User: The target is a SET domain-containing protein from the Parcubacteria group.

Target sequence: MNQKKDILKKLENTYCRLKPSPLHGIGVFAIRDIPKGTNVFSDDDSETIWTDKSEIKGIDPEIQKLYDDFGIIKNNKYGCPKNFNSMTIGWYLNESKKNPNMRCNKNYDLYSIRDIKKGEELTVDYSTFSD

Starting nanobody, numbered sequentially: QVQLQESGGGLVQPGGSLRLSCAASGRTFSNYPMSWFRQAPGKEREFVAVAYGYDGSTFYADSVQGRFTVSRDDAKNTVYLQMNSLKPEDTAVYYCAIIEVIGIRDKETYWGQGTQVTVSA

Reply: All structures and outcomes here are computed predictions, untested by experiment.

User: Does changing the binder's lysine 107 to valine, in CDR3, make it stick better?

Reply: No, predicted binding stays roughly where it was. Neither version docks convincingly, so no reliable contacts explain why losing the charge matters so little. The starting sequence remains the best design so far.

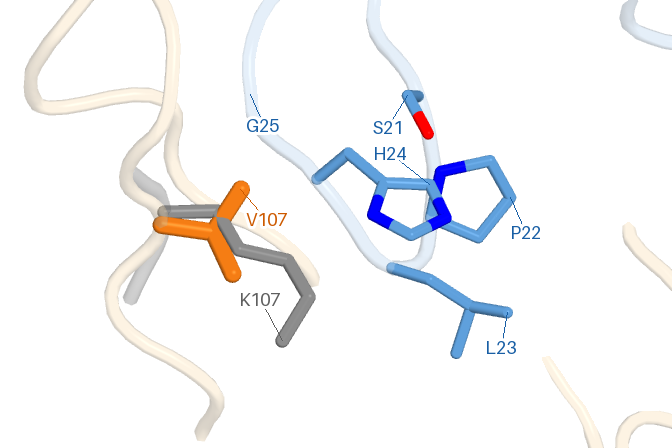
Lysine 107 to valine near target Ser21 to Gly25, with the old side chain gray, the new one orange and target residues blue. Dashes in these pictures mark polar contacts in a single prediction; some don't hold up in repeat predictions, and the text doesn't count them.

User: Is aspartate 106 to tyrosine, also in CDR3, a gain or a loss?

Reply: Seemingly a loss in predicted binding. An aromatic ring replaces a small acid, but the placement stays too uncertain to say why that hurts.

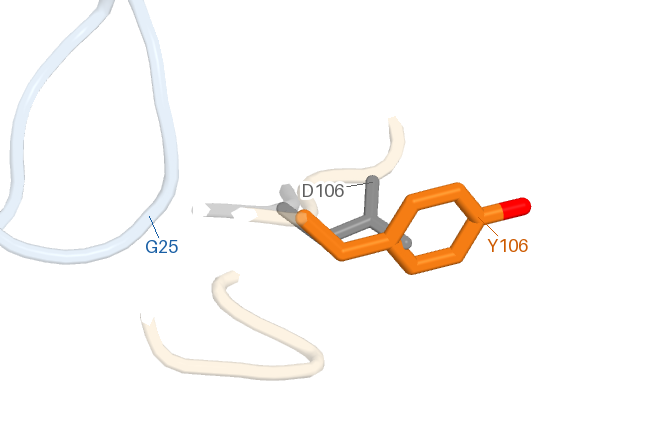
Aspartate 106 to tyrosine near target Gly25.

User: Is binding lower or higher after phenylalanine 59 to lysine in CDR2, with valine 101 to glutamine in CDR3?

Reply: Lower, in the prediction. Both changes make hydrophobic side chains polar, but their effects can't be separated, and no trustworthy pose emerges.

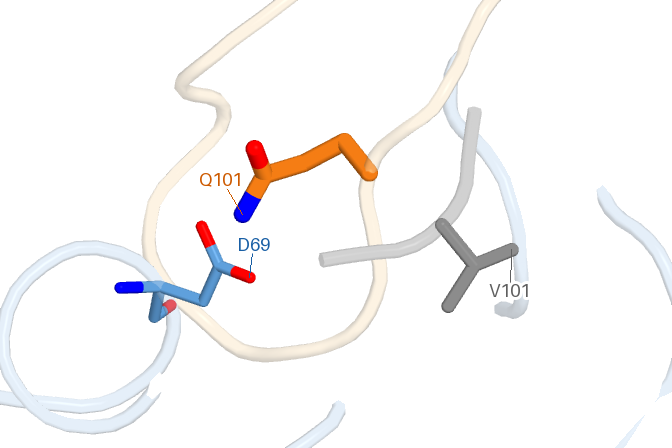
Valine 101 to glutamine near target Asp69, with the old binder overlaid on the new pose.

User: Does the tyrosine 52 to valine mutant outperform the best design so far?

Reply: No, it is predicted to underperform. CDR2 loses a ring and a hydroxyl, though any partners they have are unclear.

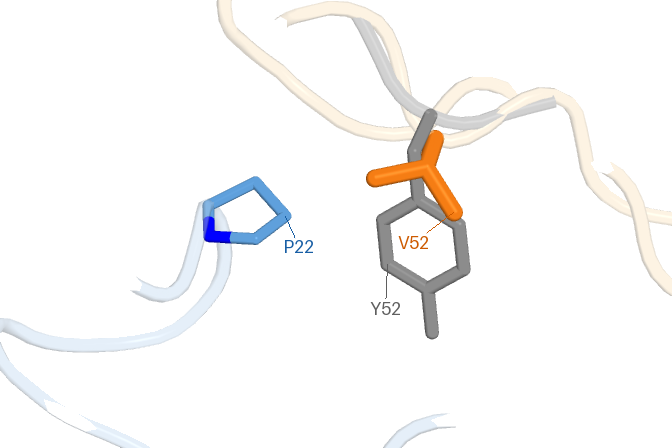
Tyrosine 52 to valine near target Pro22, with the old binder overlaid on the new pose.

User: Does lysine 107 to aspartate improve binding?

Reply: No, it makes predicted binding worse. Since valine is tolerated here, the added acid may matter more than the lost positive charge, but no dependable contacts support that inference.

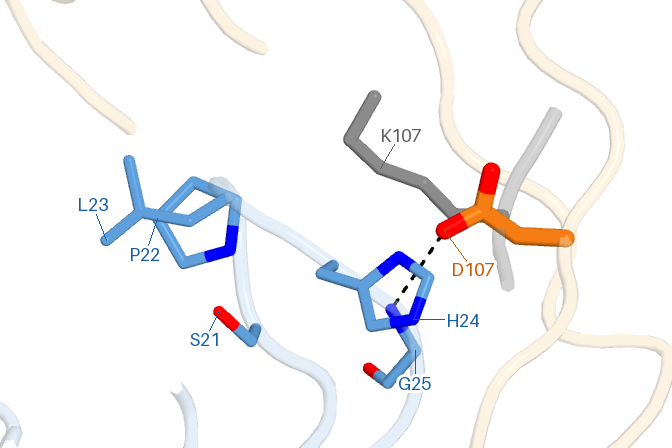
Lysine 107 to aspartate near target Ser21 to Gly25.

User: Gain or loss for tyrosine 52 to isoleucine with serine 57 to tyrosine, both in CDR2?

Reply: A predicted loss, with the docking still unresolved. Both mutants lacking Tyr52 fare worse, which hints that it is useful, although the bulkier residue 57 could also be responsible here.

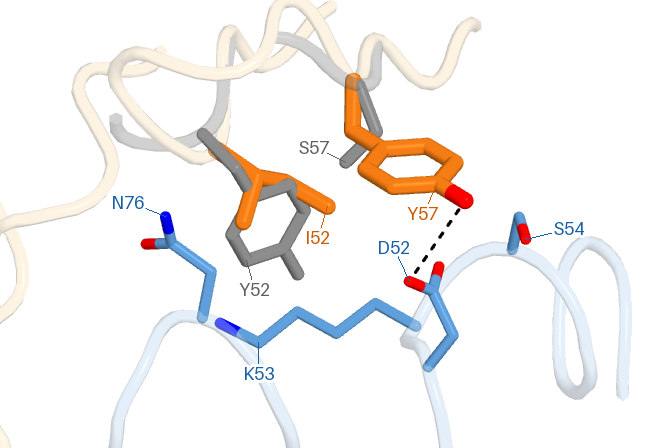
Tyrosine 52 to isoleucine and serine 57 to tyrosine near target Asp52, Lys53, Ser54 and Asn76, with the old binder overlaid on the new pose.

User: Is binding lower or higher with valine 101 to leucine and isoleucine 104 to proline?

Reply: It is computed to be lower. Leucine adds bulk and proline constrains the CDR3 backbone, but without a settled pose I can't blame either.

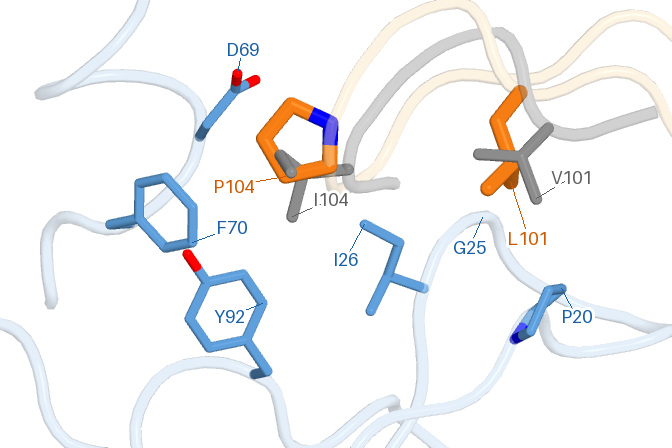
Valine 101 to leucine and isoleucine 104 to proline near target Pro20, Gly25, Ile26, Asp69, Phe70 and Tyr92.

User: Does arginine 105 to proline beat the best design so far?

Reply: No, it falls short in the prediction. CDR3 gives up a long hydrogen-bond donor and some flexibility; the uncertain placement leaves the cause open.

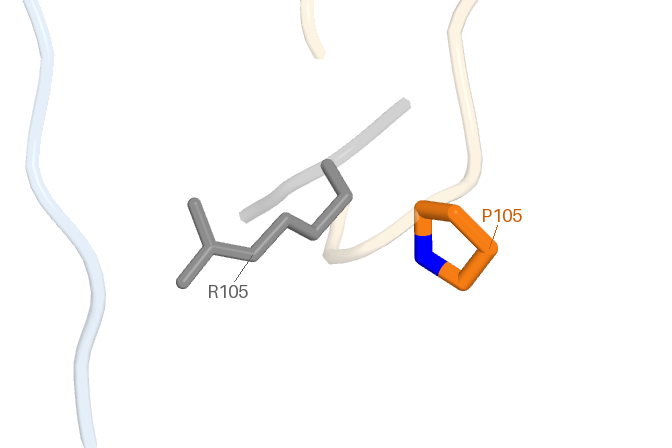
Arginine 105 to proline, with the old binder overlaid on the new pose and no target residue close enough to draw.

User: Do phenylalanine 59 to tyrosine, glycine 103 to valine and isoleucine 104 to alanine together help it stick?

Reply: No, modelled binding worsens. The mutant adds a hydroxyl in CDR2 and shifts bulk within CDR3, again without a credible pose to explain the result. No change has been kept yet.

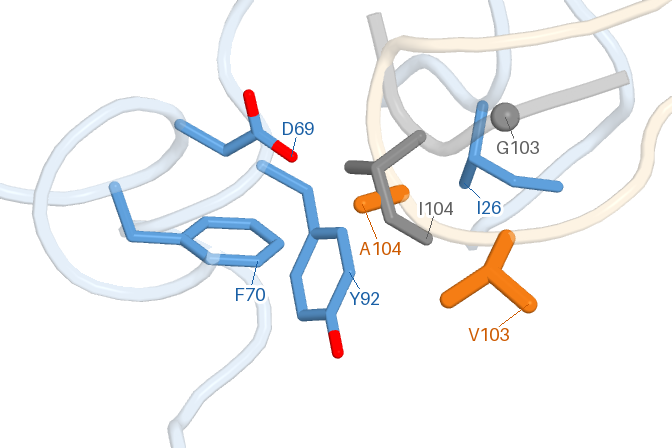
Glycine 103 to valine and isoleucine 104 to alanine near target Ile26, Asp69, Phe70 and Tyr92.

User: Is isoleucine 104 to valine a gain or a loss?

Reply: Seemingly a gain in predicted binding, and the binder now adopts a defined pose. Its Val104 makes a backbone-to-backbone hydrogen bond with target Ile26 and rests against the target's helical residues Asp69, Phe70 and Tyr92.

Valine is branched like isoleucine but one carbon smaller, so it plausibly fills this spot while letting the backbones meet. Alanine and proline may fit less well, though both came with other changes. This becomes the best design so far.

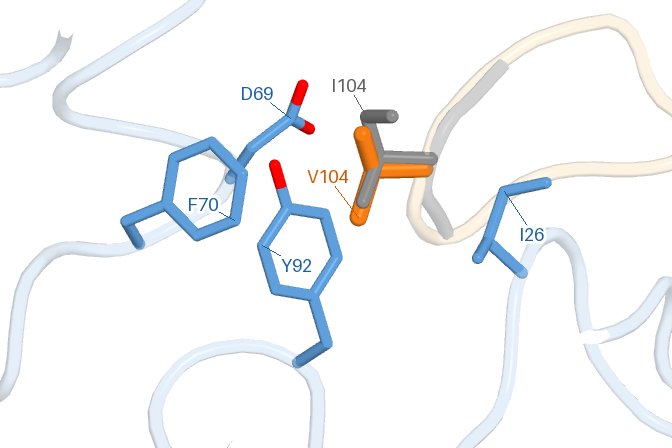
Isoleucine 104 to valine near target Ile26, Asp69, Phe70 and Tyr92.

User: Is binding lower or higher after adding phenylalanine 59 to glycine, isoleucine 102 to threonine and aspartate 106 to serine?

Reply: Higher, as modelled, so all three are kept. The binder's Phe59 lay against target Gly119 and Glu120, whereas glycine only grazes Gly119. Position 102 has no lasting contact either way, and Ser106 brushes target His24 as well as the Gly25 that aspartate skimmed.

Meanwhile, the binder's framework Phe47 gains packing against target Leu23. Removing the ring at 59 may let the binder settle closer there, but no single change can take the credit.

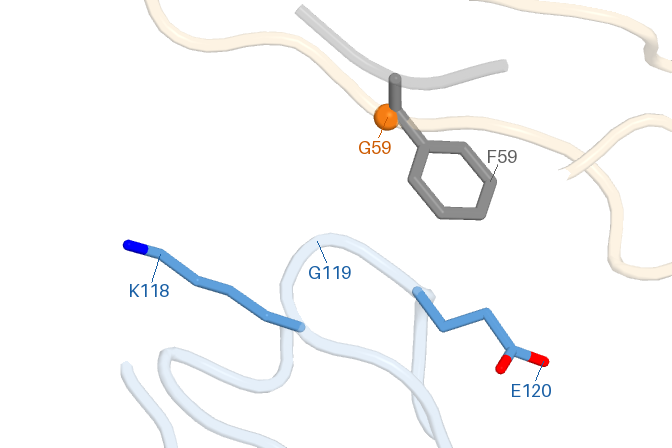
Phenylalanine 59 to glycine near target Lys118, Gly119 and Glu120.

User: Does proline 33 to leucine, in CDR1, outperform the best design so far?

Reply: Yes, it is predicted to, and it carries forward. The binder's proline touched only target Pro20, while leucine reaches both Pro20 and Pro22. A longer hydrophobic side chain probably suits these nonpolar rings. The binder's Ser106 also gains a backbone hydrogen bond with target His24.

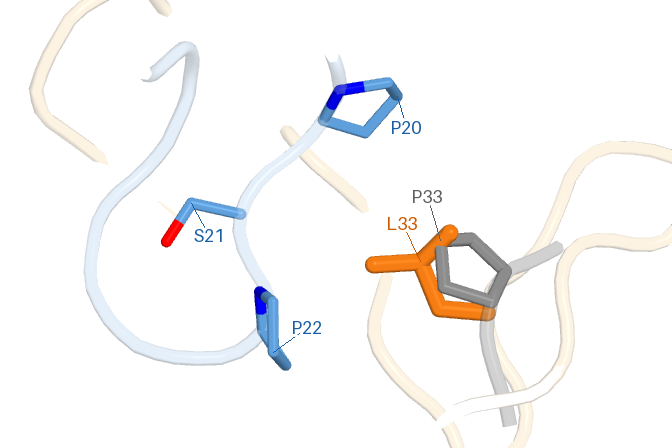
Proline 33 to leucine near target Pro20, Ser21 and Pro22.

User: Do glycine 103 to aspartate and lysine 107 to leucine make it stick better?

Reply: Yes, predicted binding improves, and both are kept. The binder's Gly103 made only glancing contact with target Gly25 and Ile26; aspartate forms a salt bridge with target Lys65, despite lying near the like-charged Asp69. At 107, packing shifts from target Pro22, Leu23 and His24 to Leu23, His24 and Gly25, an uncharged stretch that may suit leucine.

The binder's Val104 also gains packing on target Ile26, while Ser106 loses its backbone bond. The salt bridge is an appealing explanation, especially as valine at 107 did little in the starting design, but neither change is tested alone.

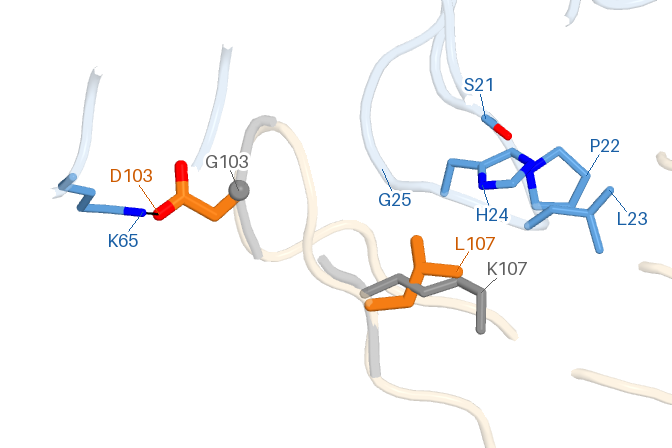
Glycine 103 to aspartate and lysine 107 to leucine near target Ser21 to Gly25 and Lys65.

User: Gain or loss for leucine 33 to alanine, tyrosine 54 to arginine and threonine 58 to alanine?

Reply: A large predicted loss, so the mutant is dropped. The binder's Leu33 covered target Pro20 and Pro22, and its CDR2 Tyr54 leaned on Pro20; neither replacement holds a stable contact. Position 58 just skims target Gly119 before and after.

Binder Ser106 regains its bond to target His24 and Leu107 reaches Pro22, without making up the difference. Uncovering the prolines is the likely cost, though the changes can't be weighed separately.

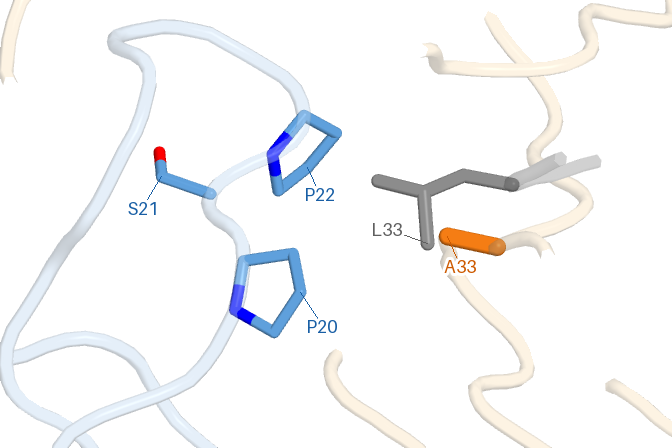
Leucine 33 to alanine near target Pro20, Ser21 and Pro22.

User: Is binding lower or higher after valine 50 to tyrosine, in CDR2?

Reply: Lower, by prediction, so valine stays. Tyrosine keeps valine's contact with target Pro22, adds Phe29 and hydrogen-bonds to the Gly119 backbone. Binder Asp55 gains a salt bridge with target Lys19, and Leu107 trades target Gly25 for Pro22.

These contacts don't explain the decline. The larger ring may disturb the fit around Pro22, but that is conjecture.

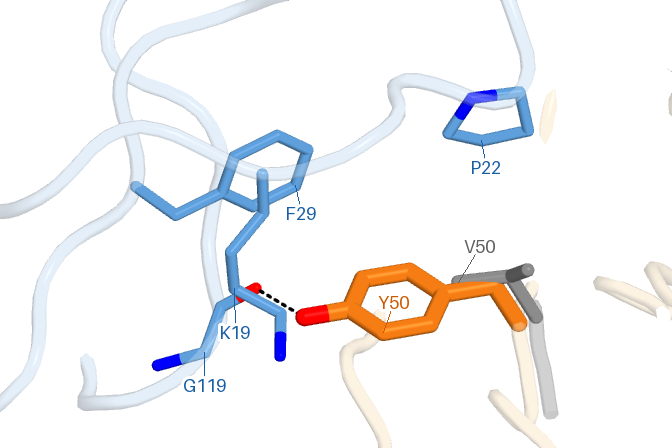
Valine 50 to tyrosine near target Lys19, Pro22, Phe29 and Gly119.

User: Which design is best overall?

Reply: The one carrying Leu33, Gly59, Thr102, Asp103, Val104, Ser106 and Leu107. It is predicted to bind far better than the start, with moderate confidence in the interface.

Its sequence: QVQLQESGGGLVQPGGSLRLSCAASGRTFSNYLMSWFRQAPGKEREFVAVAYGYDGSTGYADSVQGRFTVSRDDAKNTVYLQMNSLKPEDTAVYYCAIIEVTDVRSLETYWGQGTQVTVSA

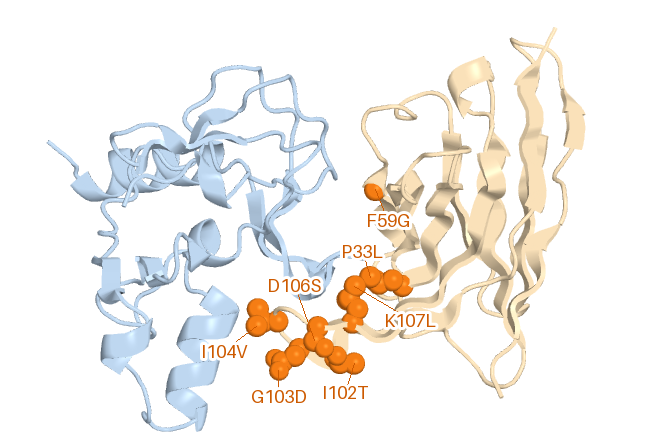
The final complex, with the target pale blue, the binder pale orange and side chains differing from the start as orange spheres.

User: What does this target want from a binder?

Reply: The predictions favor hydrophobic cover for the target's Pro20 to Ile26 stretch. Binder Leu33, Val50, Tyr52, Tyr54 and Ile99 surround the prolines, framework Phe37 and Phe47 meet Leu23, and Val101 and Leu107 continue the packing toward Ile26. At binder position 104, they favor a compact, branched side chain, with the backbone bonded to target Ile26.

Complementary polar groups complete the modelled interface. Binder Asp103, Glu44 and Asp62 pair with target Lys65, Lys98 and Arg114, respectively. Binder Arg105 hydrogen-bonds to target Asn94 and the backbones of Asp69, Trp91 and Tyr92, while binder Tyr52 bonds to the Pro20 backbone and Ser57 to Lys19.

The predictions argue against stripping the cover from the target's prolines or putting tyrosine at binder position 50. Judging from the starting design, where poses are uncertain, they also disfavor replacing Tyr52, or placing proline at 105, tyrosine at 106 or aspartate at 107.